# Side-chain preferences of a minibinder against a TtsA-like glycoside hydrolase

A surface that mixes charged side chains, exposed backbone and aromatic rings poses a difficult chemical problem: a binder must cover the nonpolar patches without leaving polar groups buried and unpaired. The site examined here, formed by loops and helices of the TtsA-like Glycoside hydrolase family 108 domain-containing protein, was such a surface. All structures and binding effects described below were predicted by computation, and none was measured.

Target sequence: MLNIQDRTTEQQARQNRMKANFDKCLSMLLEHEGGYVNSKHDPGGMTNLGITQRTYNDYHGIRLDEQGMRNLTRADVEPIYKDRYWNKCKCHELPSGVDWAVFDWAVNSGTGRAAKALQKAVGAVEDGAIGSKTLALVKDTDSVSIINRMAVYRDQFYRSLSTFEHFGKGWIRRNDETREQALKMV

Starting binder sequence: FENLNPAEEDALEAFINLSAEAYKKHGDVGVSVEEVEKILAEAHEKNLTDEEIIKALQDYLLSLIKKSQ

In silico complex, binder last:
């Protein structure tokens, strides 16, 4: 009886921590995103709260105008970040801290790239599809090790880019910050 | 941008984020949607890997930044 009640309470606490982690991770991500930028000639169009006009329009199947882009709020971008990135990478099923390391990189460099790096960190097949086999290996691998390996792979990725001389200092500082934040969440 | 495979879509999304970052730092360096489409179309024709697509887009942006300086 007490063991059943303890397991049910622990399951609810875990689910609450998983939900709270998205809210916390989005807050940390948005601290680094700027406000409205009128980049309408850019391939993605205007940007606000880290969401481009292209991303917004693709997600909603509409064409948001300049005033709409200017007025985006956290509540407006939250479902996009959750559906397109957090859930896409199965971050709701990842250990605390690993979810942040994957989420932050997925938003920056694509969900496929972040997923393959996670798979590499745990010795899974690097197909970019986070399924039950990948999740089992994640659960069997030390989260601190995963976070540190992800940070190494992200560092190597940035240093390989031809524009590293122009943006690399910021990318490396962000990667280091993400690693530190993720380790605190373990 | 239409008919992109998963690697091309990932690379384009990463490039769009980078292009927005470049705009914030350097202003309008002249990134062209038409040129990006041409790069992606060639990548598709040659069945380029994610890494090869990223490099092509990176080199394009770098050339624009250098011209704008």
């Amino acid at each position: 009886m007490l063991n059943i009640q303890d397991r049910t309470t622990e399951q609810q606490a875990r689910q609450n921590r998983m939900k709270a982690n998205f809210d916390k991770c989005l807050s940390m991500l948005l601290e680094h995103e700027g406000g409205y930028v009128n980049s309408k000639h850019d391939p993605g169009g205007m940007t606000n709260l880290g969401i481009t006009q292209r991303t917004y329009n693709d997600y909603h199947g509409i064409r948001l105008d300049e005033q709409g882009m200017r007025n985006l709020t956290r509540a407006d971008v939250e479902p996009i970040y959750k559906d397109r990135y957090w859930n896409k990478c199965k971050c709701h099923e990842l250990p605390s801290g690993v979810d942040w390391a994957v989420f932050d990189w997925a938003v920056n460099s694509g969900t496929g790239r972040a997923a393959k790096a996670l798979q590499k960190a745990v010795g899974a097949v690097e197909d970019g599809a986070i399924g039950s086999k990948t999740l089992a290996l994640v659960k069997d691998t030390d989260s601190v090790s995963i976070i540190n390996r992800m940070a190494v792979y992200r560092d190597q990725f940035y240093r390989s880019l031809s524009t590293f001389e122009h943006f690399g200092k910021g990318w490396i500082r962000r990667n280091d910050e993400t690693r530190e934040q993720a380790l605190k969440m373990v | 941008f239409e008919n992109l495979n998963p690697a091309e879509e990932d690379a384009l999304e990463a490039f769009i984020n980078l292009s927005a970052e470049a705009y914030k730092k350097h202003g309008d360096v002249g990134v062209s949607v038409e040129e990006v489409e041409k790069i992606l179309a060639e990548a598709h024709e040659k069945n380029l890997t994610d890494e090869e697509i990223i490099k092509a887009l990176q080199d394009y942006l770098l050339s624009l930044i250098k011209k704008s300086q």

The 69-residue minibinder met the target mainly through its first and third helices. Each mutant was built from the best design so far and compared with it.

## 1. I54Q

The I54Q mutant, altered in helix 3, underperformed the starting design in silico by a wide margin. Binder I54 had only grazed target R113 and L161, and with glutamine no reliable binding geometry emerged. Such slight contacts did not explain the loss, although the compact, branched isoleucine may have supported local packing that a longer, flexible amide could not. The mutation was discarded.

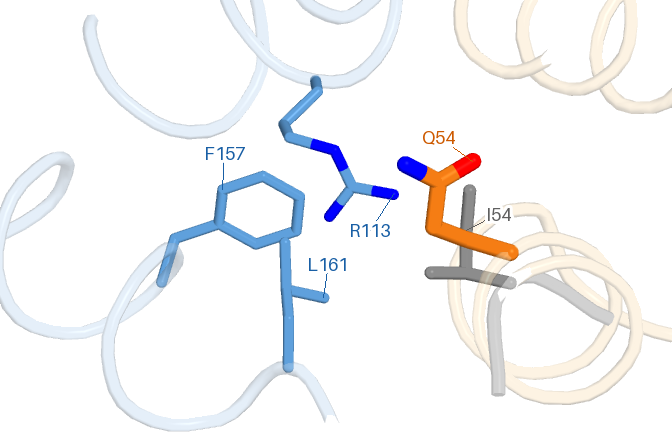
Binder I54Q with target R113, F157 and L161, showing the old side chain in gray, the new one in orange and target residues in blue. Dashes in these pictures mark polar contacts in a single prediction; the text goes by what most predictions agree on, which may be fewer bonds.

## 2. E13K+K24N

Combining E13K+K24N in helix 1 left computed performance about the same. Binder K13 lost the glutamate's salt bridge to target R84, as expected of a charge reversal, but still hydrogen-bonded to target Y85 and also touched V107. Binder K24 had brushed target G34 and V37, whereas N24 found no stable partner. The starting design was retained.

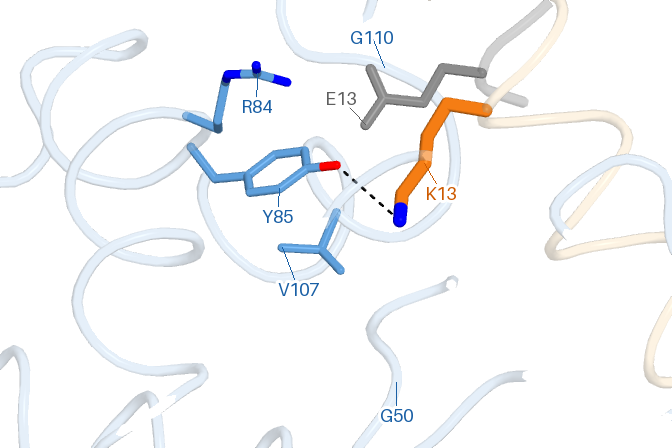
Binder E13K with target R84, Y85 and V107.

## 3. H26F

With H26F in helix 1, the binder far outperformed the starting design in silico. Binder H26 had rested against target F167, and phenylalanine kept that contact while extending to target H166. A larger, nonpolar ring plausibly covered this aromatic patch better and cost less to remove from water. This mutant became the best design so far.

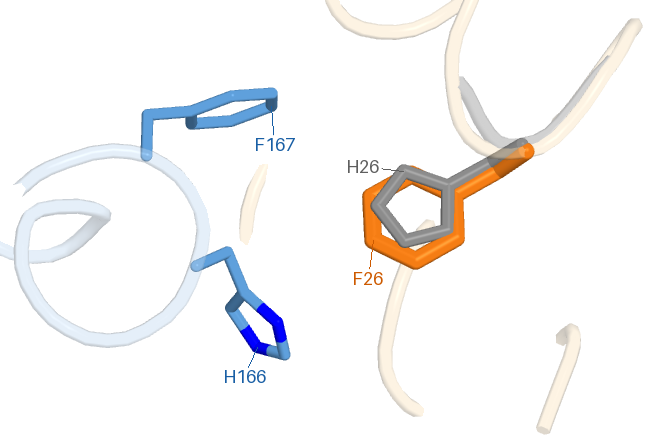
Binder H26F with target H166 and F167.

## 4. A20R

The A20R mutant, also changed in helix 1, outperformed the best design so far in silico. Binder A20 had scarcely reached target D42 and T47, whereas arginine lay against T47 and formed a salt bridge with target E33. Nearby, binder S19 lost its hydrogen bond to target D42. The longer side chain probably filled space that alanine had left empty beside these loops, though this comparison could not separate reach from charge. A20R was carried forward.

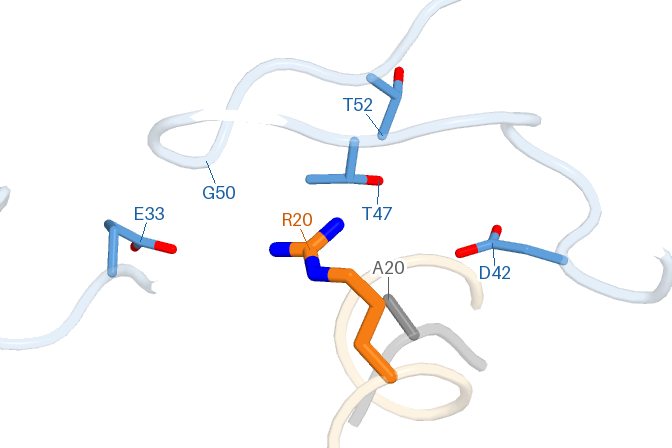
Binder A20R with target E33, D42 and T47.

## 5. A14L+L18T

Together, the helix 1 mutations A14L+L18T outperformed the best design so far in silico. Binder A14 had touched only target S109, while leucine also reached the hydrophobic F157 and L161. Binder T18 preserved the contacts of L18 with target F167 and W171 and added T163. Elsewhere, binder D28 gained contact with target H41, and binder E21 lost its hydrogen bond to target W171.

Enlarging one side chain while shrinking another a turn away may have seated the helix better, but neither mutation could be credited alone. Both were kept.

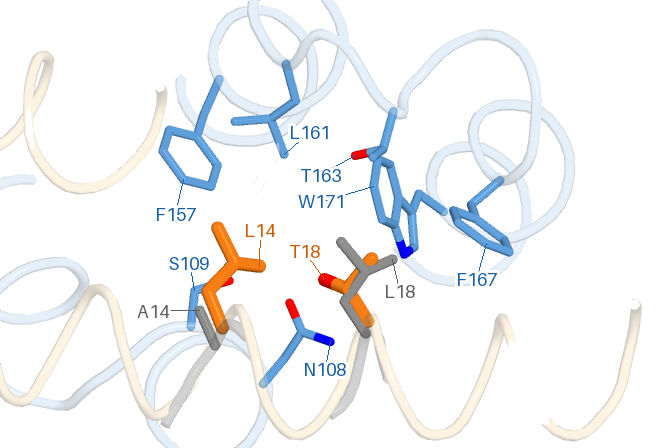
Binder A14L+L18T with target S109, F157, L161, T163, F167 and W171.

## 6. D28L

The loop mutation D28L made no appreciable difference in silico. Binder D28 had leaned on target H41 and hydrogen-bonded to it, whereas leucine made no lasting target contact. Meanwhile, binder Y23 regained a contact with target V37. The interaction with H41 therefore seemed either minor or readily offset, and the mutation was not adopted.

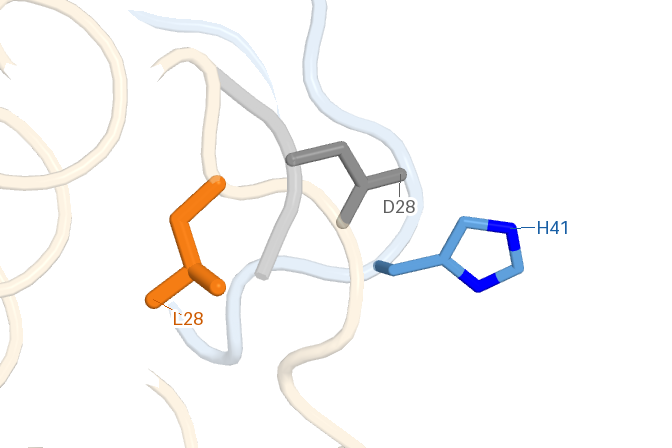
Binder D28L with target H41.

## 7. Q58Y+Q69M

The Q58Y+Q69M mutant roughly matched the best design so far in silico. In helix 3, binder Y58 gave up the glutamine's hydrogen bond to target T163 but lay across T163 and L161. Binder L14 lost its own contact with target L161, suggesting that packing had merely been redistributed. At the binder's C-terminus, Q69 had skimmed target H166 and M69 had no consistent partner. Neither mutation was kept.

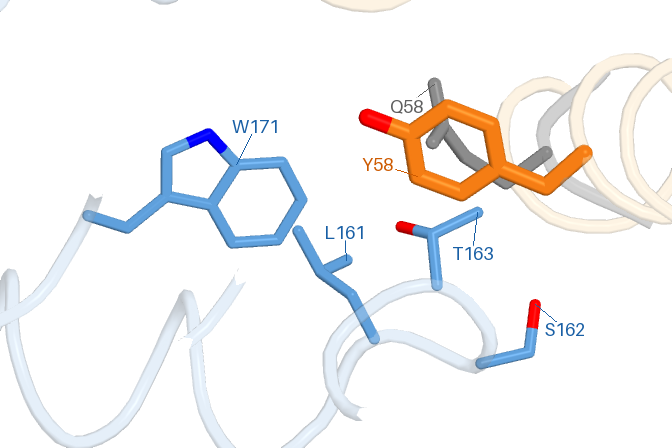
Binder Q58Y with target L161, S162, T163 and W171.

## 8. V33M

Computed performance was essentially unchanged by V33M in helix 2. Valine and methionine each rested against target P43, and the longer chain found no further partner. A small hydrophobic group appeared sufficient beside this proline ring, and binder V33 stayed.

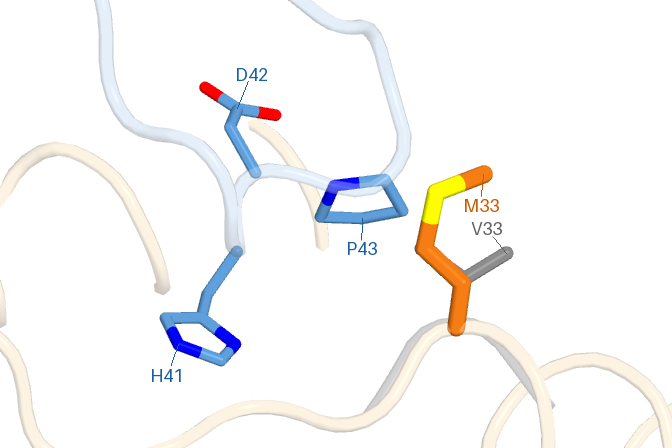
Binder V33M with target H41, D42 and P43.

## 9. L14E+R20M

In silico, L14E+R20M performed on a par with the best design so far. Binder E14 still touched target S109 and F157 and added a hydrogen bond to S109, but no longer reached L161. Further along helix 1, binder M20 contacted target T47 in place of the salt bridge to E33. Hydrogen bonds returned between binder S19 and target D42, and between binder E21 and target W171. These gains may have balanced the losses, although the paired mutations could have masked each other. Both were set aside.

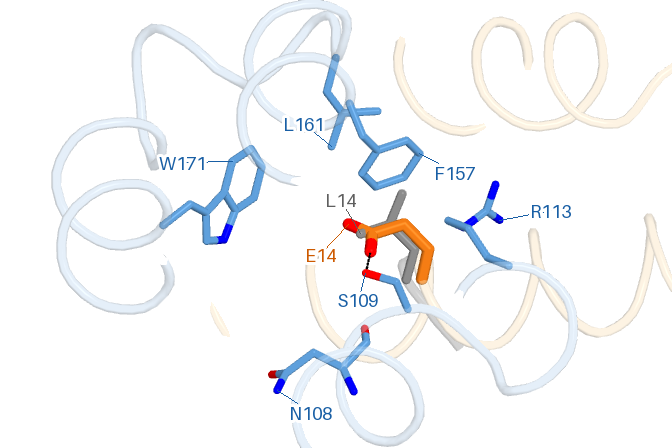
Binder L14E with target S109, F157 and L161.

## 10. R20K

The R20K mutant neither outperformed nor underperformed the best design so far in silico. Although still positively charged, binder K20 lay against target T47 without reproducing the arginine's salt bridge to target E33. That ion pair thus appeared dispensable, but the design kept R20.

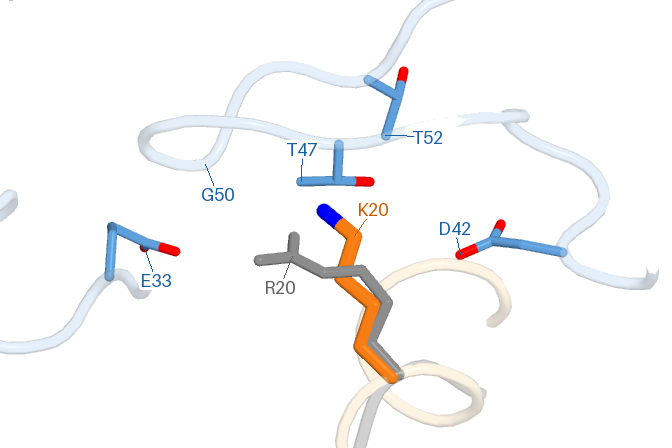
Binder R20K with target E33, D42 and T47.

## 11. R20L

With R20L, the computed result was again level. Binder L20 exchanged the salt bridge to target E33 for contacts with target V37 and T47, and binder S19 recovered its hydrogen bond to target D42. Because arginine, lysine and leucine fared alike, as did methionine in a double mutant, the advantage over alanine probably arose from bulk more than charge. R20 remained in place.

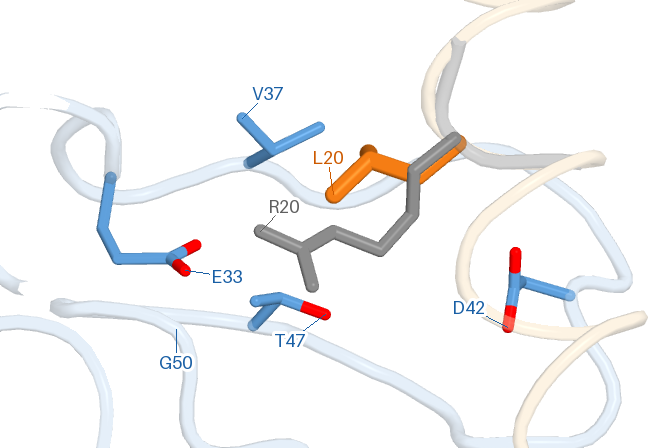
Binder R20L with target E33, V37 and T47.

## 12. I16F+L62F

Introducing I16F+L62F brought no clear change in silico. In helix 1, binder F16 extended the isoleucine's contact with target P43 to G44 and R54. In helix 3, binder F62 spread from target S162 to T163, E165 and H166. However, binder L12 lost contact with target R54, as did binder L14 with target L161. The rings may have gained surface at the expense of existing packing, and neither was carried forward.

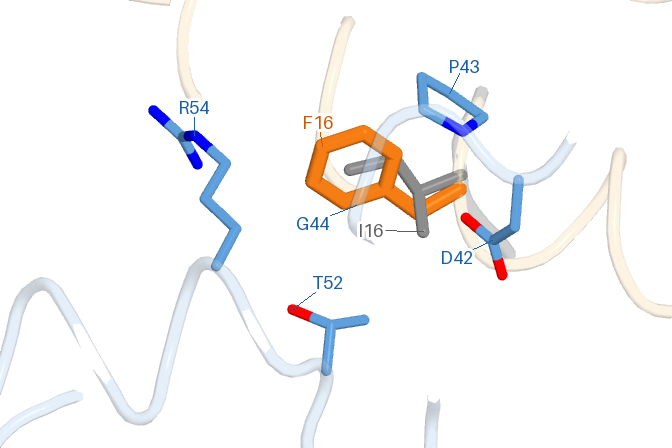
Binder I16F with target P43, G44 and R54.

## 13. L12W

The helix 1 mutant L12W was comparable in silico to the best design so far. Tryptophan maintained the leucine's contact with target R54 and reached target P43, which binder F1 ceased to touch. Binder E9 switched its salt bridge from target R54 to K88. The indole apparently reshuffled partners without net benefit, and L12 was retained.

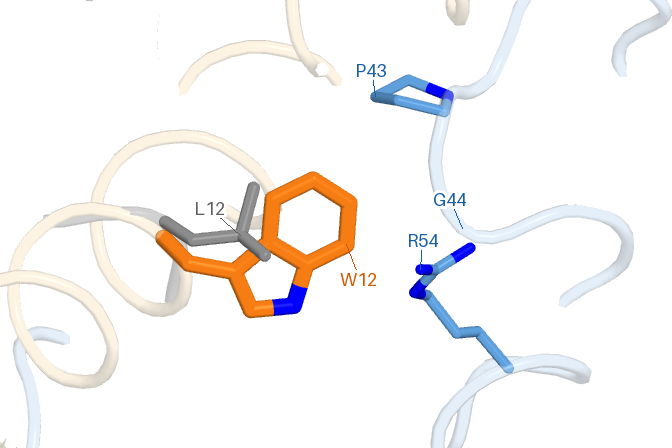
Binder L12W with target P43, G44 and R54.

## 14. F1Q

At the binder's N-terminus, F1Q left predicted performance much as it was. Binder F1 had lain against target P43 and R54, whereas glutamine settled on no target residue. Binder E9 and L12 also lost their interactions with target R54, which suggested that this whole cluster contributed little. The mutation was not kept.

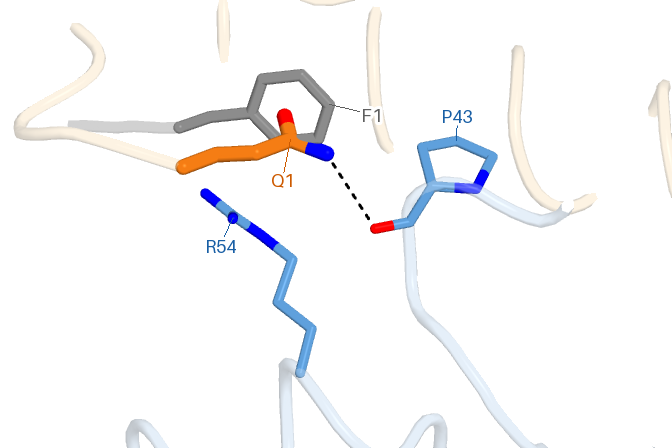
Binder F1Q with target P43 and R54.

## 15. E13T

The E13T mutant held level with the best design so far in silico. Binder T13 stayed against target S109 and G110, but lacked the glutamate's salt bridge to target R84 and hydrogen bond to Y85. Taken with the earlier lysine variant, this implied that the helix 1 position did not require a negative charge. The design continued with E13.

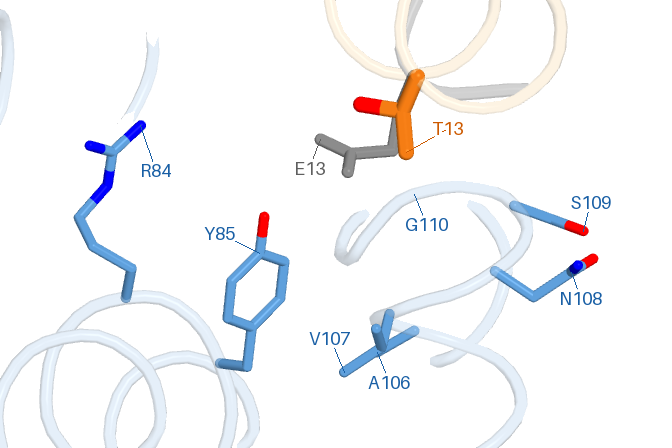
Binder E13T with target R84, Y85, S109 and G110.

## 16. D50E

In helix 3, D50E proved neutral in silico. Glutamate preserved the aspartate's salt bridge to target R113, while binder I54 lost contact with that arginine. The flexible target side chain presumably accommodated either length of acid, and binder D50 was left unchanged.

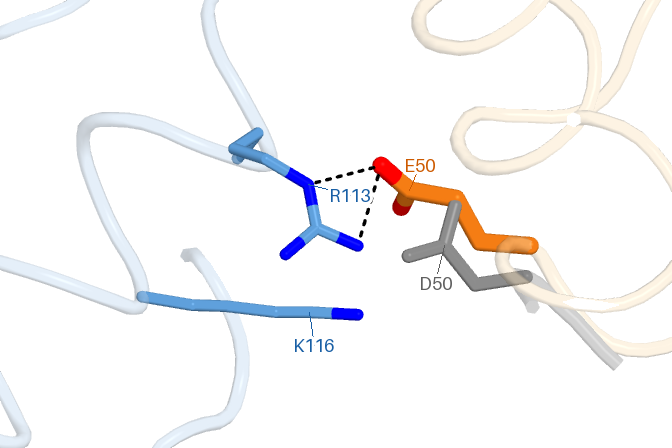
Binder D50E with target R113 and K116.

## 17. I54T

The I54T mutant performed about as well in silico as the best design so far. In this background, binder I54 touched target R113 and F157; threonine remained against F157 and hydrogen-bonded to R113. Polarity alone was therefore unlikely to explain the large loss with glutamine. The β-branched shape shared by isoleucine and threonine may have mattered, although the two mutations were made in different backgrounds. I54 was retained.

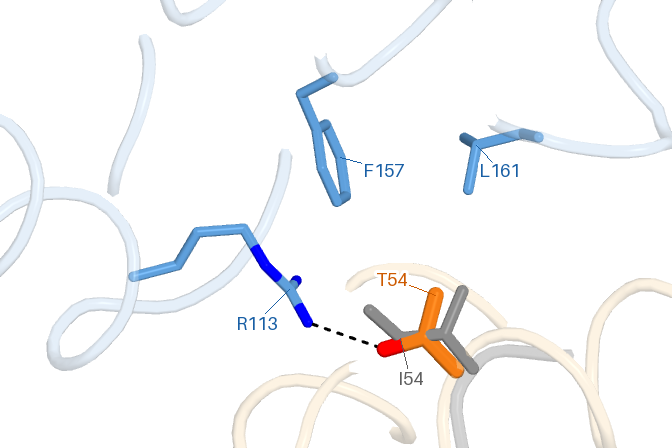
Binder I54T with target R113, F157 and L161.

## What the predictions favored

The best design overall was A14L+L18T+A20R+H26F, which far outperformed the starting design in silico and had a confidently predicted interface.

Final binder sequence: FENLNPAEEDALELFINTSREAYKKFGDVGVSVEEVEKILAEAHEKNLTDEEIIKALQDYLLSLIKKSQ

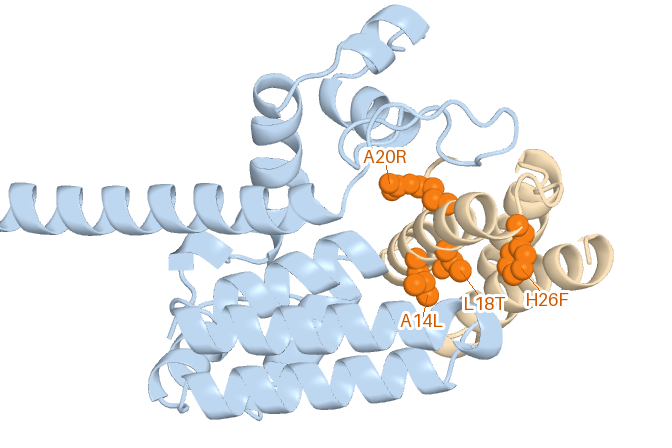
The whole final complex, with the target in pale blue, the binder in pale orange and side chains that differ from the start as orange spheres.

The predictions favored a binder whose first helix fitted closely against the target's nonpolar surfaces. The clearest preferences were phenylalanine at binder position 26, against target H166 and F167, and a side chain larger than alanine, either positively charged or aliphatic, at position 20 near target T47. Binder L14 and T18 were favored as a pair across target F157, L161, F167 and W171, although glutamate at 14 was tolerated alongside R20M. Binder D10 and N17 supplied hydrogen bonds to the target backbone, and binder I65 added cover over target H166 and F167, but these positions were never varied.

On helix 3, the models accepted either acid at binder position 50 opposite target R113, and favored a compact, β-branched residue at 54, where glutamine was the substitution to avoid. Larger side chains at binder positions 12, 16, 33, 58 and 62 brought no predicted benefit in the combinations tried, and several salt bridges could be lost without evident cost. Predicted binding thus appeared to depend more on side-chain shape at a few positions than on charge pairing.